# An antibody Fv against a bacterial DnaD domain-containing protein

An aspartate on one helix of the target, a bacterial DnaD domain-containing protein, marks the center of this site. Both chains of the starting antibody Fv reach toward it, with the heavy chain extending over neighboring loops and the light chain lying across charged helices. Nothing here is measured: every structure and every effect on binding is a computed prediction.

Target: MFFSVEFICSVGIPLSEIAITELGEFCNTFGSELIIEAVNRAIDENAPKWRYIRSILVSWEKKRVKTINDVAALDSQFEISK

Starting Fv: VH: DVQLQESGPSLVKPSQTLSLTCSVTGDPDSVDYWSWIRKFPGNRLEYMGFVSYNGNTHYNPSLKSRISITRDTSKNQYYLDLNSVTTEDTATYYCANRSLKYWGQGTLVTVSA VL: DIVLTQSPATLSVTPGNSVSLSCRASQSVGYRLHWYQQKSHESPRLLIKYATIRMSGIPSRFSGSGSGTDFTLSINSVETEDFGMYFCQQSYNFPYTFGGGTKLEIK

In silico complex, binder last:
């Protein structure tokens, strides 16, 4: 949790107390690498907001993402289904 | 829809400061992270750094004490200052967002005595 | 810094044929490898993000594959509008870096 909050602050994304609590719950599910990756994806999509980051993390939880490689596998599946 | 446009001098003398402006039009609120990239003669590209909406900056260590990226949100403008230039800073300079989806048209800056 | 090595430097092709462009990273970049096209006197155009995701408006003849250190951009049935420079770029570690490019030219 500490490194995830530090990164989010370093890129200028404000977190409410509710958002910090939710982040803590996601830190029980995901390592800091995946949390930081969700933040970077939100920035890449020009939606640097907790709600969008949260939507990414919820989706990854439902799809049982455990590693960065699992994220890449989801991207490949999306491209095939197009 | 976002449009980016670089402006500034096309010729700068060695040891001076290179100053460029990026103007953002269309939908400027849809992009919160702005970067500068340059392309040297010979097709080498360099990511110079970026600034976030709240003013946080990240600079390429190769440019560390020479580079400054700043913003004026009231004008929807972002700026590059590169100090103490040499002929090796001759390049086409682009502004873009952090993920490099949106690019300006580029401006050639020549550093020559 | 992560070095991206693109090969070949120049690729001559007759329109209608298919090609593959290679990008190799000096260390793993996961999936954070992106492909750009740059035609003469134009700005770079993002084709593929995250190694495999084709951007909106990019023709389906473009595809990306690979992960870690070895990445490929494939162009199936090259069209005359495809000639130009192609660059890979990593966004895994700052500073982000680009490959040296592959020039795609008419045979």
């Amino acid at each position: 949790m500490f490194f995830s909050v530090e990164f989010i602050c370093s890129v200028g994304i404000p977190l409410s107390e509710i958002a910090i609590t939710e982040l803590g719950e996601f830190c029980n599910t995901f390592g800091s690498e995946l949390i930081i990756e969700a933040v970077n994806r939100a920035i890449d999509e020009n939606a640097p907001k907790w709600r969008y980051i949260r939507s990414i993390l919820v989706s990854w939880e439902k799809k049982r993402v455990k590693t960065i490689n699992d994220v890449a596998a989801l991207d490949s599946q999306f491209e095939i289904s197009k | 829809d976002v449009q980016l446009q670089e402006s500034g001098p096309s010729l700068v003398k060695p040891s001076q400061t290179l100053s460029l402006t990026c103007s953002v039009t269309g939908d400027p609120d849809s992009v919160d992270y702005w970067s500068w990239i340059r392309k040297f003669p010979g097709n080498r590209l360099e990511y110079m750094g970026f600034v976030s909406y709240n003013g946080n900056t990240h600079y390429n260590p190769s440019l560390k004490s020479r580079i400054s990226i700043t913003r004026d949100t009231s004008k929807n403008q972002y700026y590059l200052d590169l100090n103490s230039v040499t002929t090796e800073d001759t390049a086409t300079y682009y502004c873009a967002n952090r993920s490099l989806k949106y690019w300006g048209q580029g401006t050639l800056v020549t550093v020559s005595a | 810094d992560i070095v991206l090595t693109q090969s070949p430097a120049t690729l001559s092709v007759t329109p209608g044929n298919s090609v593959s462009l290679s990008c190799r990273a000096s260390q793993s970049v996961g999936y954070r490898l992106h492909w750009y096209q740059q035609k003469s006197h134009e700005s770079p155009r993002l084709l593929i993000k995250y190694a495999t995701i084709r951007m909106s408006g990019i023709p389906s003849r473009f595809s990306g594959s690979g992960s870690g250190t070895d990445f490929t951009l494939s162009i199936n049935s090259v069209e005359t509008e495809d000639f130009g420079m192609y660059f890979c770029q990593q966004s895994y570690n700052f500073p982000y870096t680009f490959g040296g490019g592959t020039k795609l030219e008419i045979k």

Numbering runs sequentially along each chain rather than following an antibody scheme. Each design makes one substitution in the running best, initially the starting Fv, and is compared with it.

## The target's last helix

Relative to the running best, I to R at light position 53 seems to disfavor complex formation in the model. In CDR-L2, the isoleucine packs against target D75 and E79. Arginine keeps those contacts and adds target F78, but brings its positive charge near target R41. Repulsion may outweigh the extra packing, and isoleucine stays.

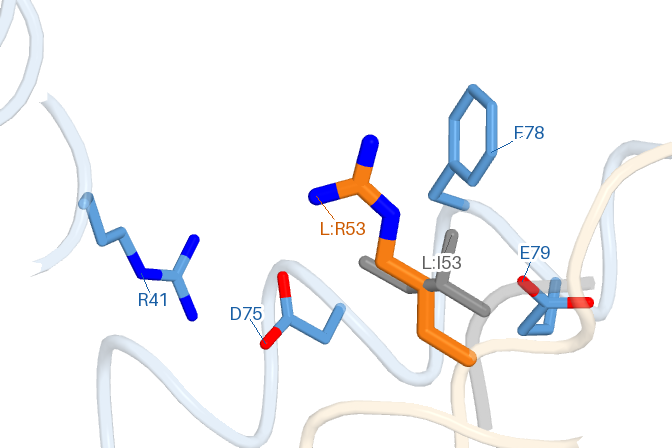
I to R at light position 53 beside target R41, D75, F78 and E79, with the old side chain gray, the new one orange and target residues blue. In every panel, a dashed line is a polar contact in that particular model; the description keeps to bonds found in a majority of the models.

## The target loops under the heavy chain

Our model suggests that D to S at heavy position 32 enhances recognition of the target. The CDR-H1 aspartate rests on target P48, which serine hardly reaches, and light R54 loses a backbone hydrogen bond to target E79. These contacts do not explain the gain, but the design becomes the running best.

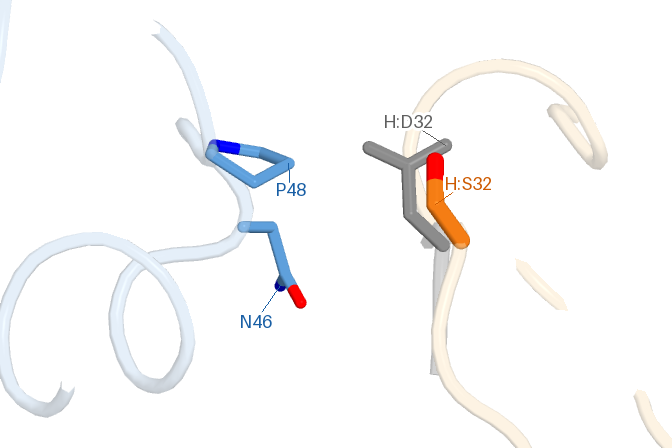
D to S at heavy position 32, with target N46 and P48.

After S to A at heavy position 52, the binder is predicted to hold the target more tightly. The CDR-H2 serine lies against target V11, whereas alanine only grazes it, and heavy Y53 loses a hydrogen bond to the target G12 backbone. Removing a hydroxyl beside a nonpolar valine might help, though the contacts show no clear cause. Alanine is carried forward.

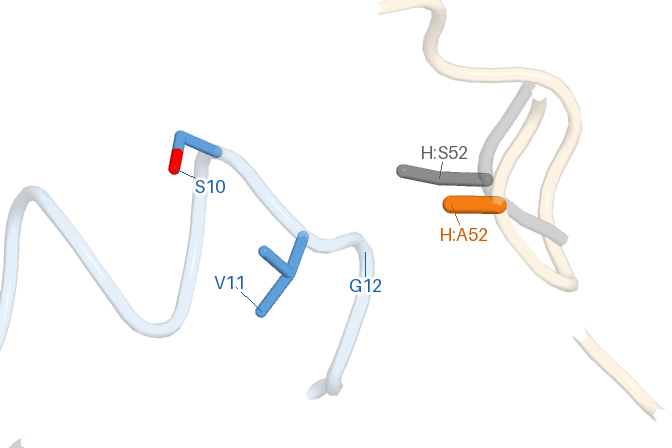
S to A at heavy position 52, with target S10, V11 and G12.

Introducing H to Y at heavy position 58 leaves predicted affinity about unchanged. Histidine packs on target S10 and hydrogen bonds to its backbone. Tyrosine, also a polar ring, keeps the bond without the packing, while contacts elsewhere come and go. The running best retains histidine.

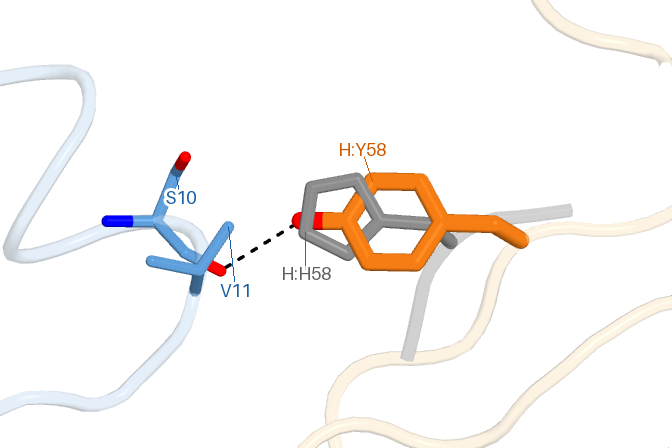
H to Y at heavy position 58, with target S10 and V11.

Within the heavy chain, Y to N at position 33 greatly decreases predicted affinity. Tyrosine spans target V11, I43 and P48 and hydrogen bonds to the V11 backbone. Asparagine keeps only the I43 contact, and heavy S30 and S32 lose backbone bonds to target N46. A short amide probably cannot cover this nonpolar patch, so tyrosine stays.

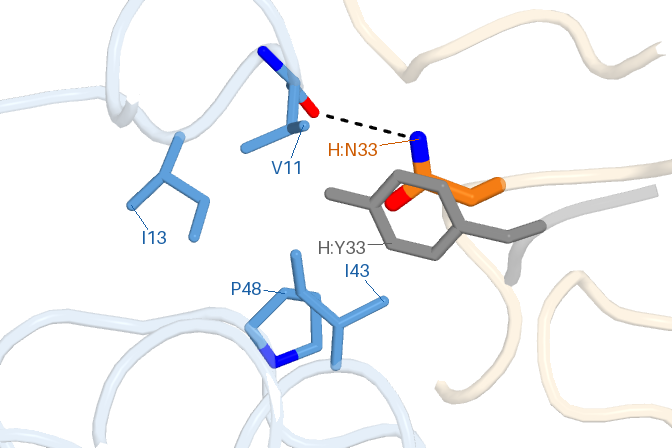
Y to N at heavy position 33, with target V11, I13, I43 and P48.

H to L at heavy position 58 sends predicted binding sharply down and is set aside. Leucine makes no lasting target contact, and heavy S32 loses its backbone bond to target N46. Since histidine and tyrosine both bond to the target S10 backbone and leucine cannot, that bond appears to be what this position supplies.

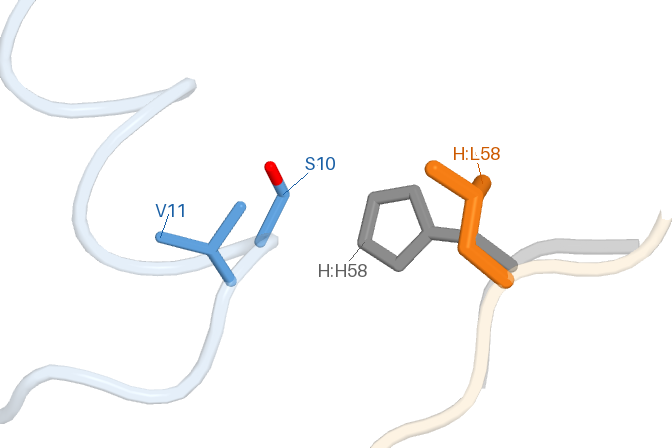
H to L at heavy position 58, with target S10 and V11.

## CDR-L1 on the central helix

Relative to the running best, Y to T at light position 31 seems to strongly favor complex formation in the model. Tyrosine hydrogen bonds to target E37 and R41 and packs against them and target I68, V71 and A72. Threonine keeps just the R41 bond and A72 packing. Meanwhile, light R32 gains contact with target N40, and light I53 shifts from target E79 to F78. The smaller side chain may let the light chain settle better, a reminder that more contacts need not mean a better fit. This becomes the running best.

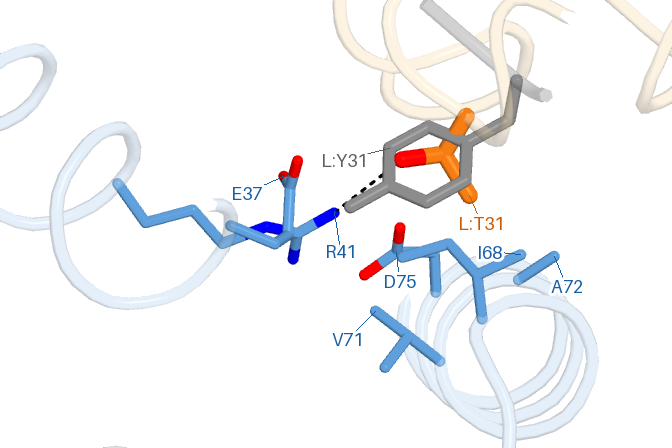
Y to T at light position 31, with target E37, R41, I68, V71, A72 and D75.

Our model suggests that R to H at light position 32 severely hinders recognition. Despite lying near target R41, the arginine forms salt bridges with target E37 and D44, the central aspartate, and packs on E37 and N40. Histidine, shorter and mostly neutral, manages only a hydrogen bond to E37, and heavy N56 and H58 lose their hold on target C9 and S10. Arginine is kept.

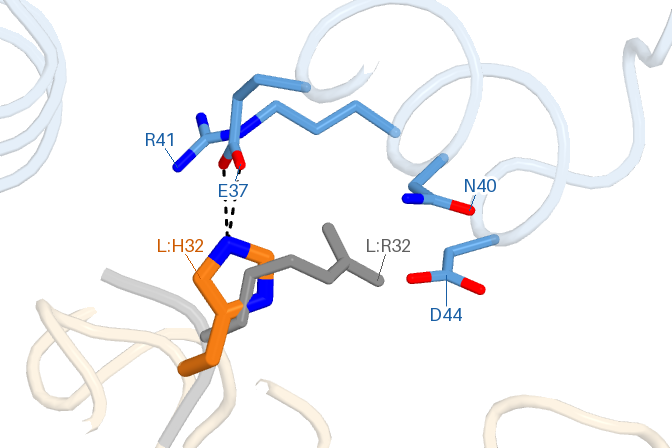
R to H at light position 32, with target E37, N40, R41 and D44.

## The edges of the site

After S to D at heavy position 32, the binder is expected to hold on about as tightly as the running best. By now, serine hydrogen bonds to target N46 through both backbone and side chain; restoring aspartate trades these bonds for packing on target P48. Serine stays, but its earlier advantage may depend on the surrounding sequence.

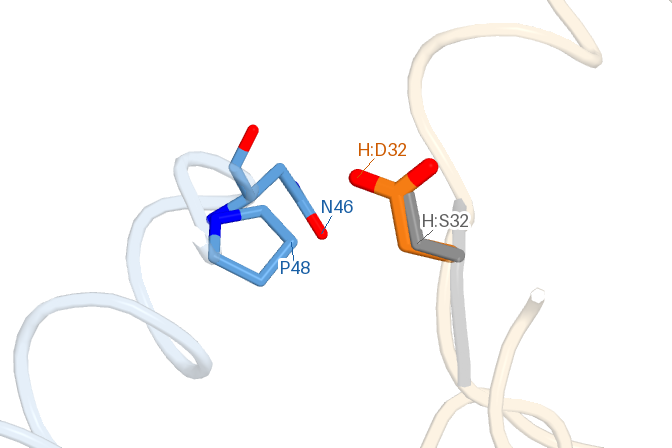
S to D at heavy position 32, with target N46 and P48.

Introducing T to Y at light position 52 leaves computed affinity essentially unchanged. Threonine skims target D75, S76 and E79, while tyrosine packs against D75 and S76. Covering this polar surface apparently adds little, and threonine remains.

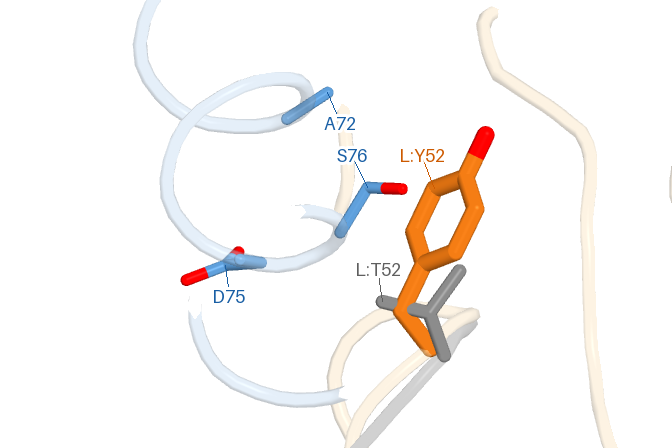
T to Y at light position 52, with target A72, D75 and S76.

## The acidic helix face and its flanks

Within the light chain, G to D at position 30 markedly decreases predicted affinity. Glycine just brushes target I68. Aspartate packs there but puts negative charge beside target E33, and the hydrogen bonds from light Y92 to E33 and light T31 to target R41 disappear. Repulsion and crowding may both contribute, so glycine stays.

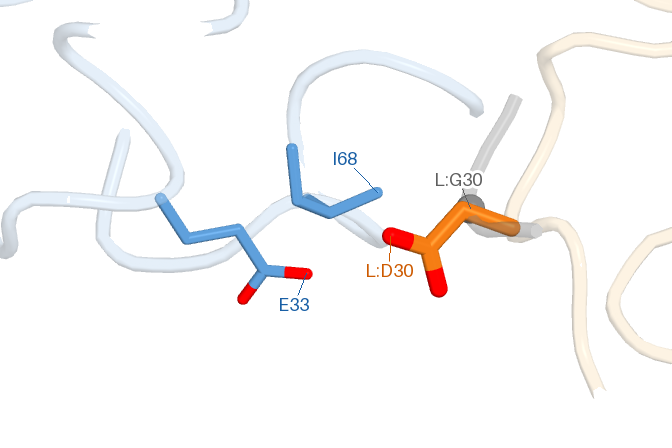
G to D at light position 30, with target E33 and I68.

R to K at light position 32 brings predicted binding far down and is dropped. Lysine keeps the salt bridge to target E37 but loses the one to D44, along with the packing, and several heavy-chain hydrogen bonds go too. Charge alone seems insufficient: arginine's longer reach and broad guanidinium group probably span both acids as neither lysine nor histidine does.

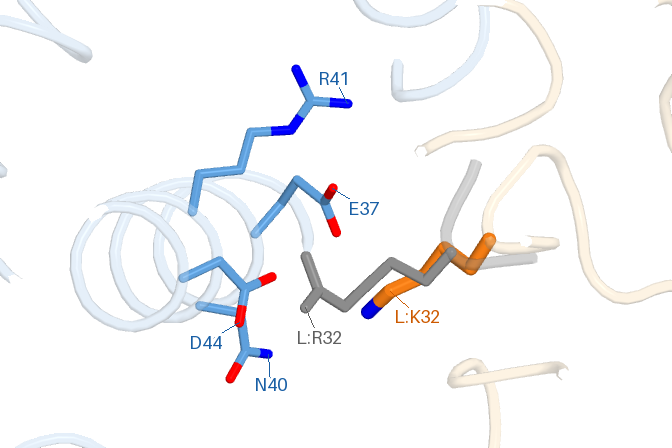
R to K at light position 32, with target E37, N40, R41 and D44.

Relative to the running best, R to P at light position 54 seems to disfavor the modelled complex. Arginine's backbone hydrogen bonds to target E79 and K82, and its side chain forms a salt bridge with E79. Proline, which lacks an amide hydrogen and constrains the loop, replaces all this with packing on E79. It is not adopted.

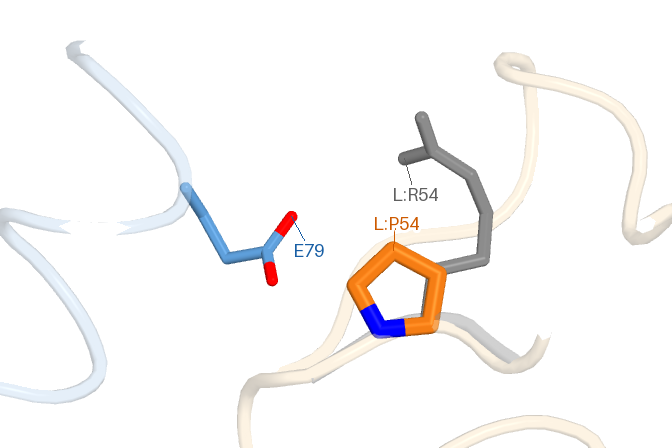
R to P at light position 54, with target E79.

Our model suggests that G to K at light position 30 hinders recognition. Unlike glycine, lysine forms a salt bridge with target E33 and packs on I68, yet light T31 again loses its bond to target R41, and heavy D29 and S32 lose bonds to target N46. Even a complementary charge does not seem to pay for a side chain here, and glycine remains.

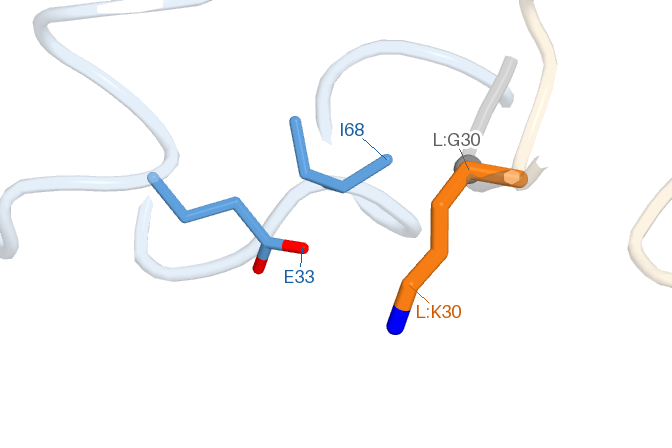
G to K at light position 30, with target E33 and I68.

## The rims of the CDR1 and CDR2 loops

After S to A at heavy position 30, the predicted grip on the target is about the same. Both residues hydrogen bond to target N46 through their backbone, so the hydroxyl looks dispensable. The running best keeps serine.

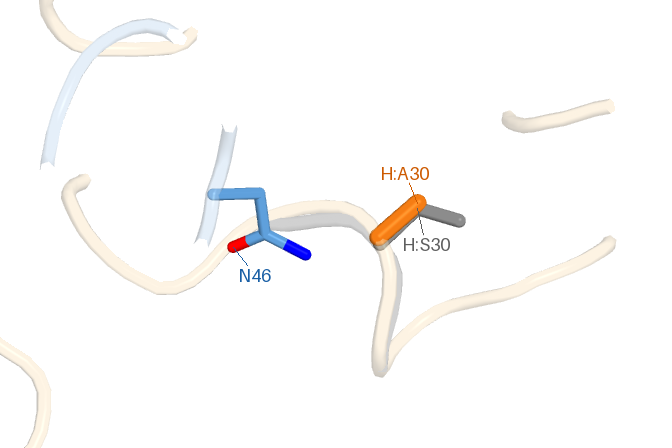
S to A at heavy position 30, with target N46.

Introducing G to L at light position 30 decreases predicted affinity, and glycine is retained. Leucine packs on target E33 and I68, but light T31 and Y92 lose their bonds to target R41 and E33. Acidic, basic and nonpolar replacements all fall short, suggesting that the loop needs glycine's small size or backbone freedom.

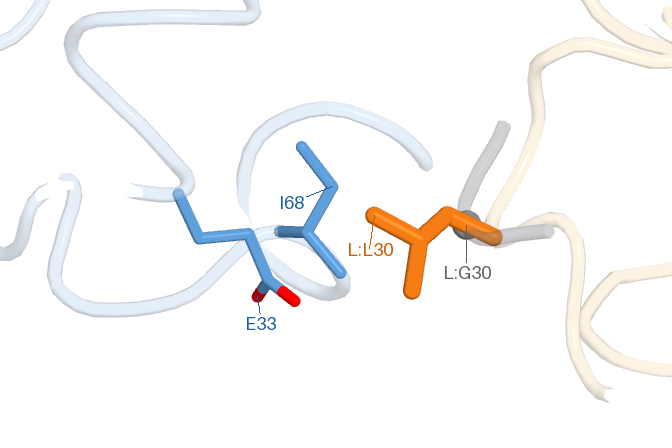
G to L at light position 30, with target E33 and I68.

Within the light chain, R to L at position 54 does not appreciably alter predicted affinity. Leucine gives up the salt bridge to target E79 but preserves the backbone bonds to E79 and K82. Set beside proline, this suggests that the backbone matters more than the charge. Arginine stays.

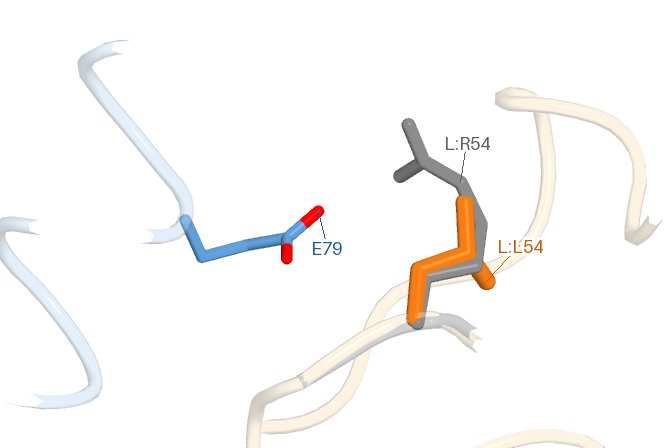
R to L at light position 54, with target E79.

T to V at light position 31 leaves predicted binding flat, so threonine is kept. Valine has a similar shape and cannot hydrogen bond to target R41, but it packs on target I68 as well as A72. Compactness therefore seems more important than the hydroxyl. Losing this bond is also unlikely to explain, by itself, the results at light position 30.

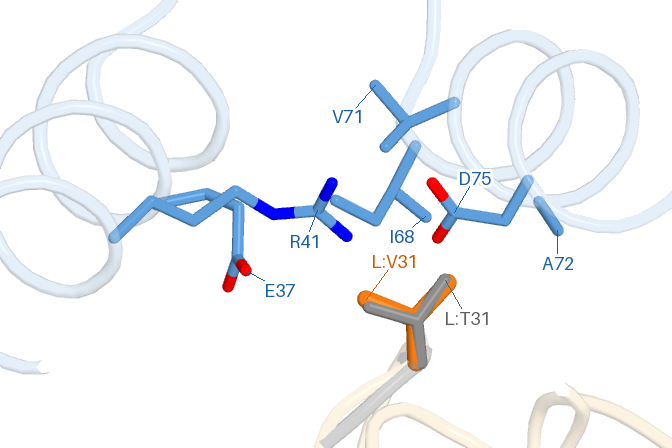
T to V at light position 31, with target E37, R41, I68, V71, A72 and D75.

## The whole interface

The best design overall carries D to S at heavy position 32, S to A at heavy position 52 and Y to T at light position 31. It is predicted to bind far better than the starting Fv, with a confidently modelled interface.

Final Fv: VH: DVQLQESGPSLVKPSQTLSLTCSVTGDPDSVSYWSWIRKFPGNRLEYMGFVAYNGNTHYNPSLKSRISITRDTSKNQYYLDLNSVTTEDTATYYCANRSLKYWGQGTLVTVSA VL: DIVLTQSPATLSVTPGNSVSLSCRASQSVGTRLHWYQQKSHESPRLLIKYATIRMSGIPSRFSGSGSGTDFTLSINSVETEDFGMYFCQQSYNFPYTFGGGTKLEIK

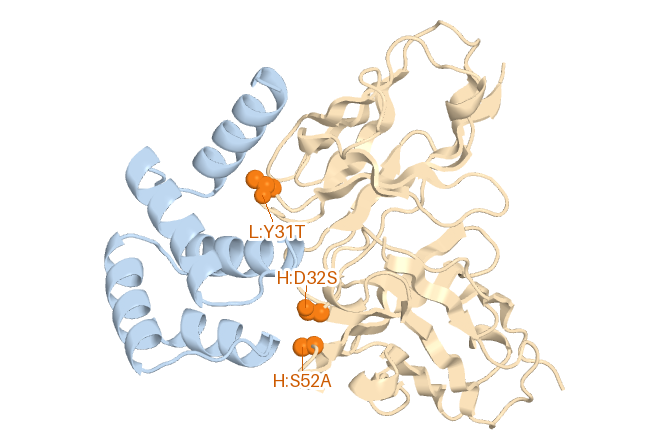
The final complex, with the target pale blue, the binder pale orange and side chains that differ from the start shown as orange spheres.

The predictions favor arginine at light position 32 to bridge target E37 and D44, tyrosine at heavy position 33 to cover target V11, I43 and P48, and a hydrogen-bonding ring at heavy position 58 for the target S10 backbone. Heavy R98 and light Y50 also engage target D44, and light K49 pairs with target E45, though their importance is untested.

Around these anchors, the model prefers small residues: glycine at light position 30, threonine or valine at light position 31, and alanine at heavy position 52. Heavy positions 30 and 32 and light position 52 tolerate some variation. The predictions argue against trimming the anchors, adding bulk at light position 30 or 31, placing arginine at light position 53 near target R41, or putting proline at light position 54, where the backbone meets the end of the target chain.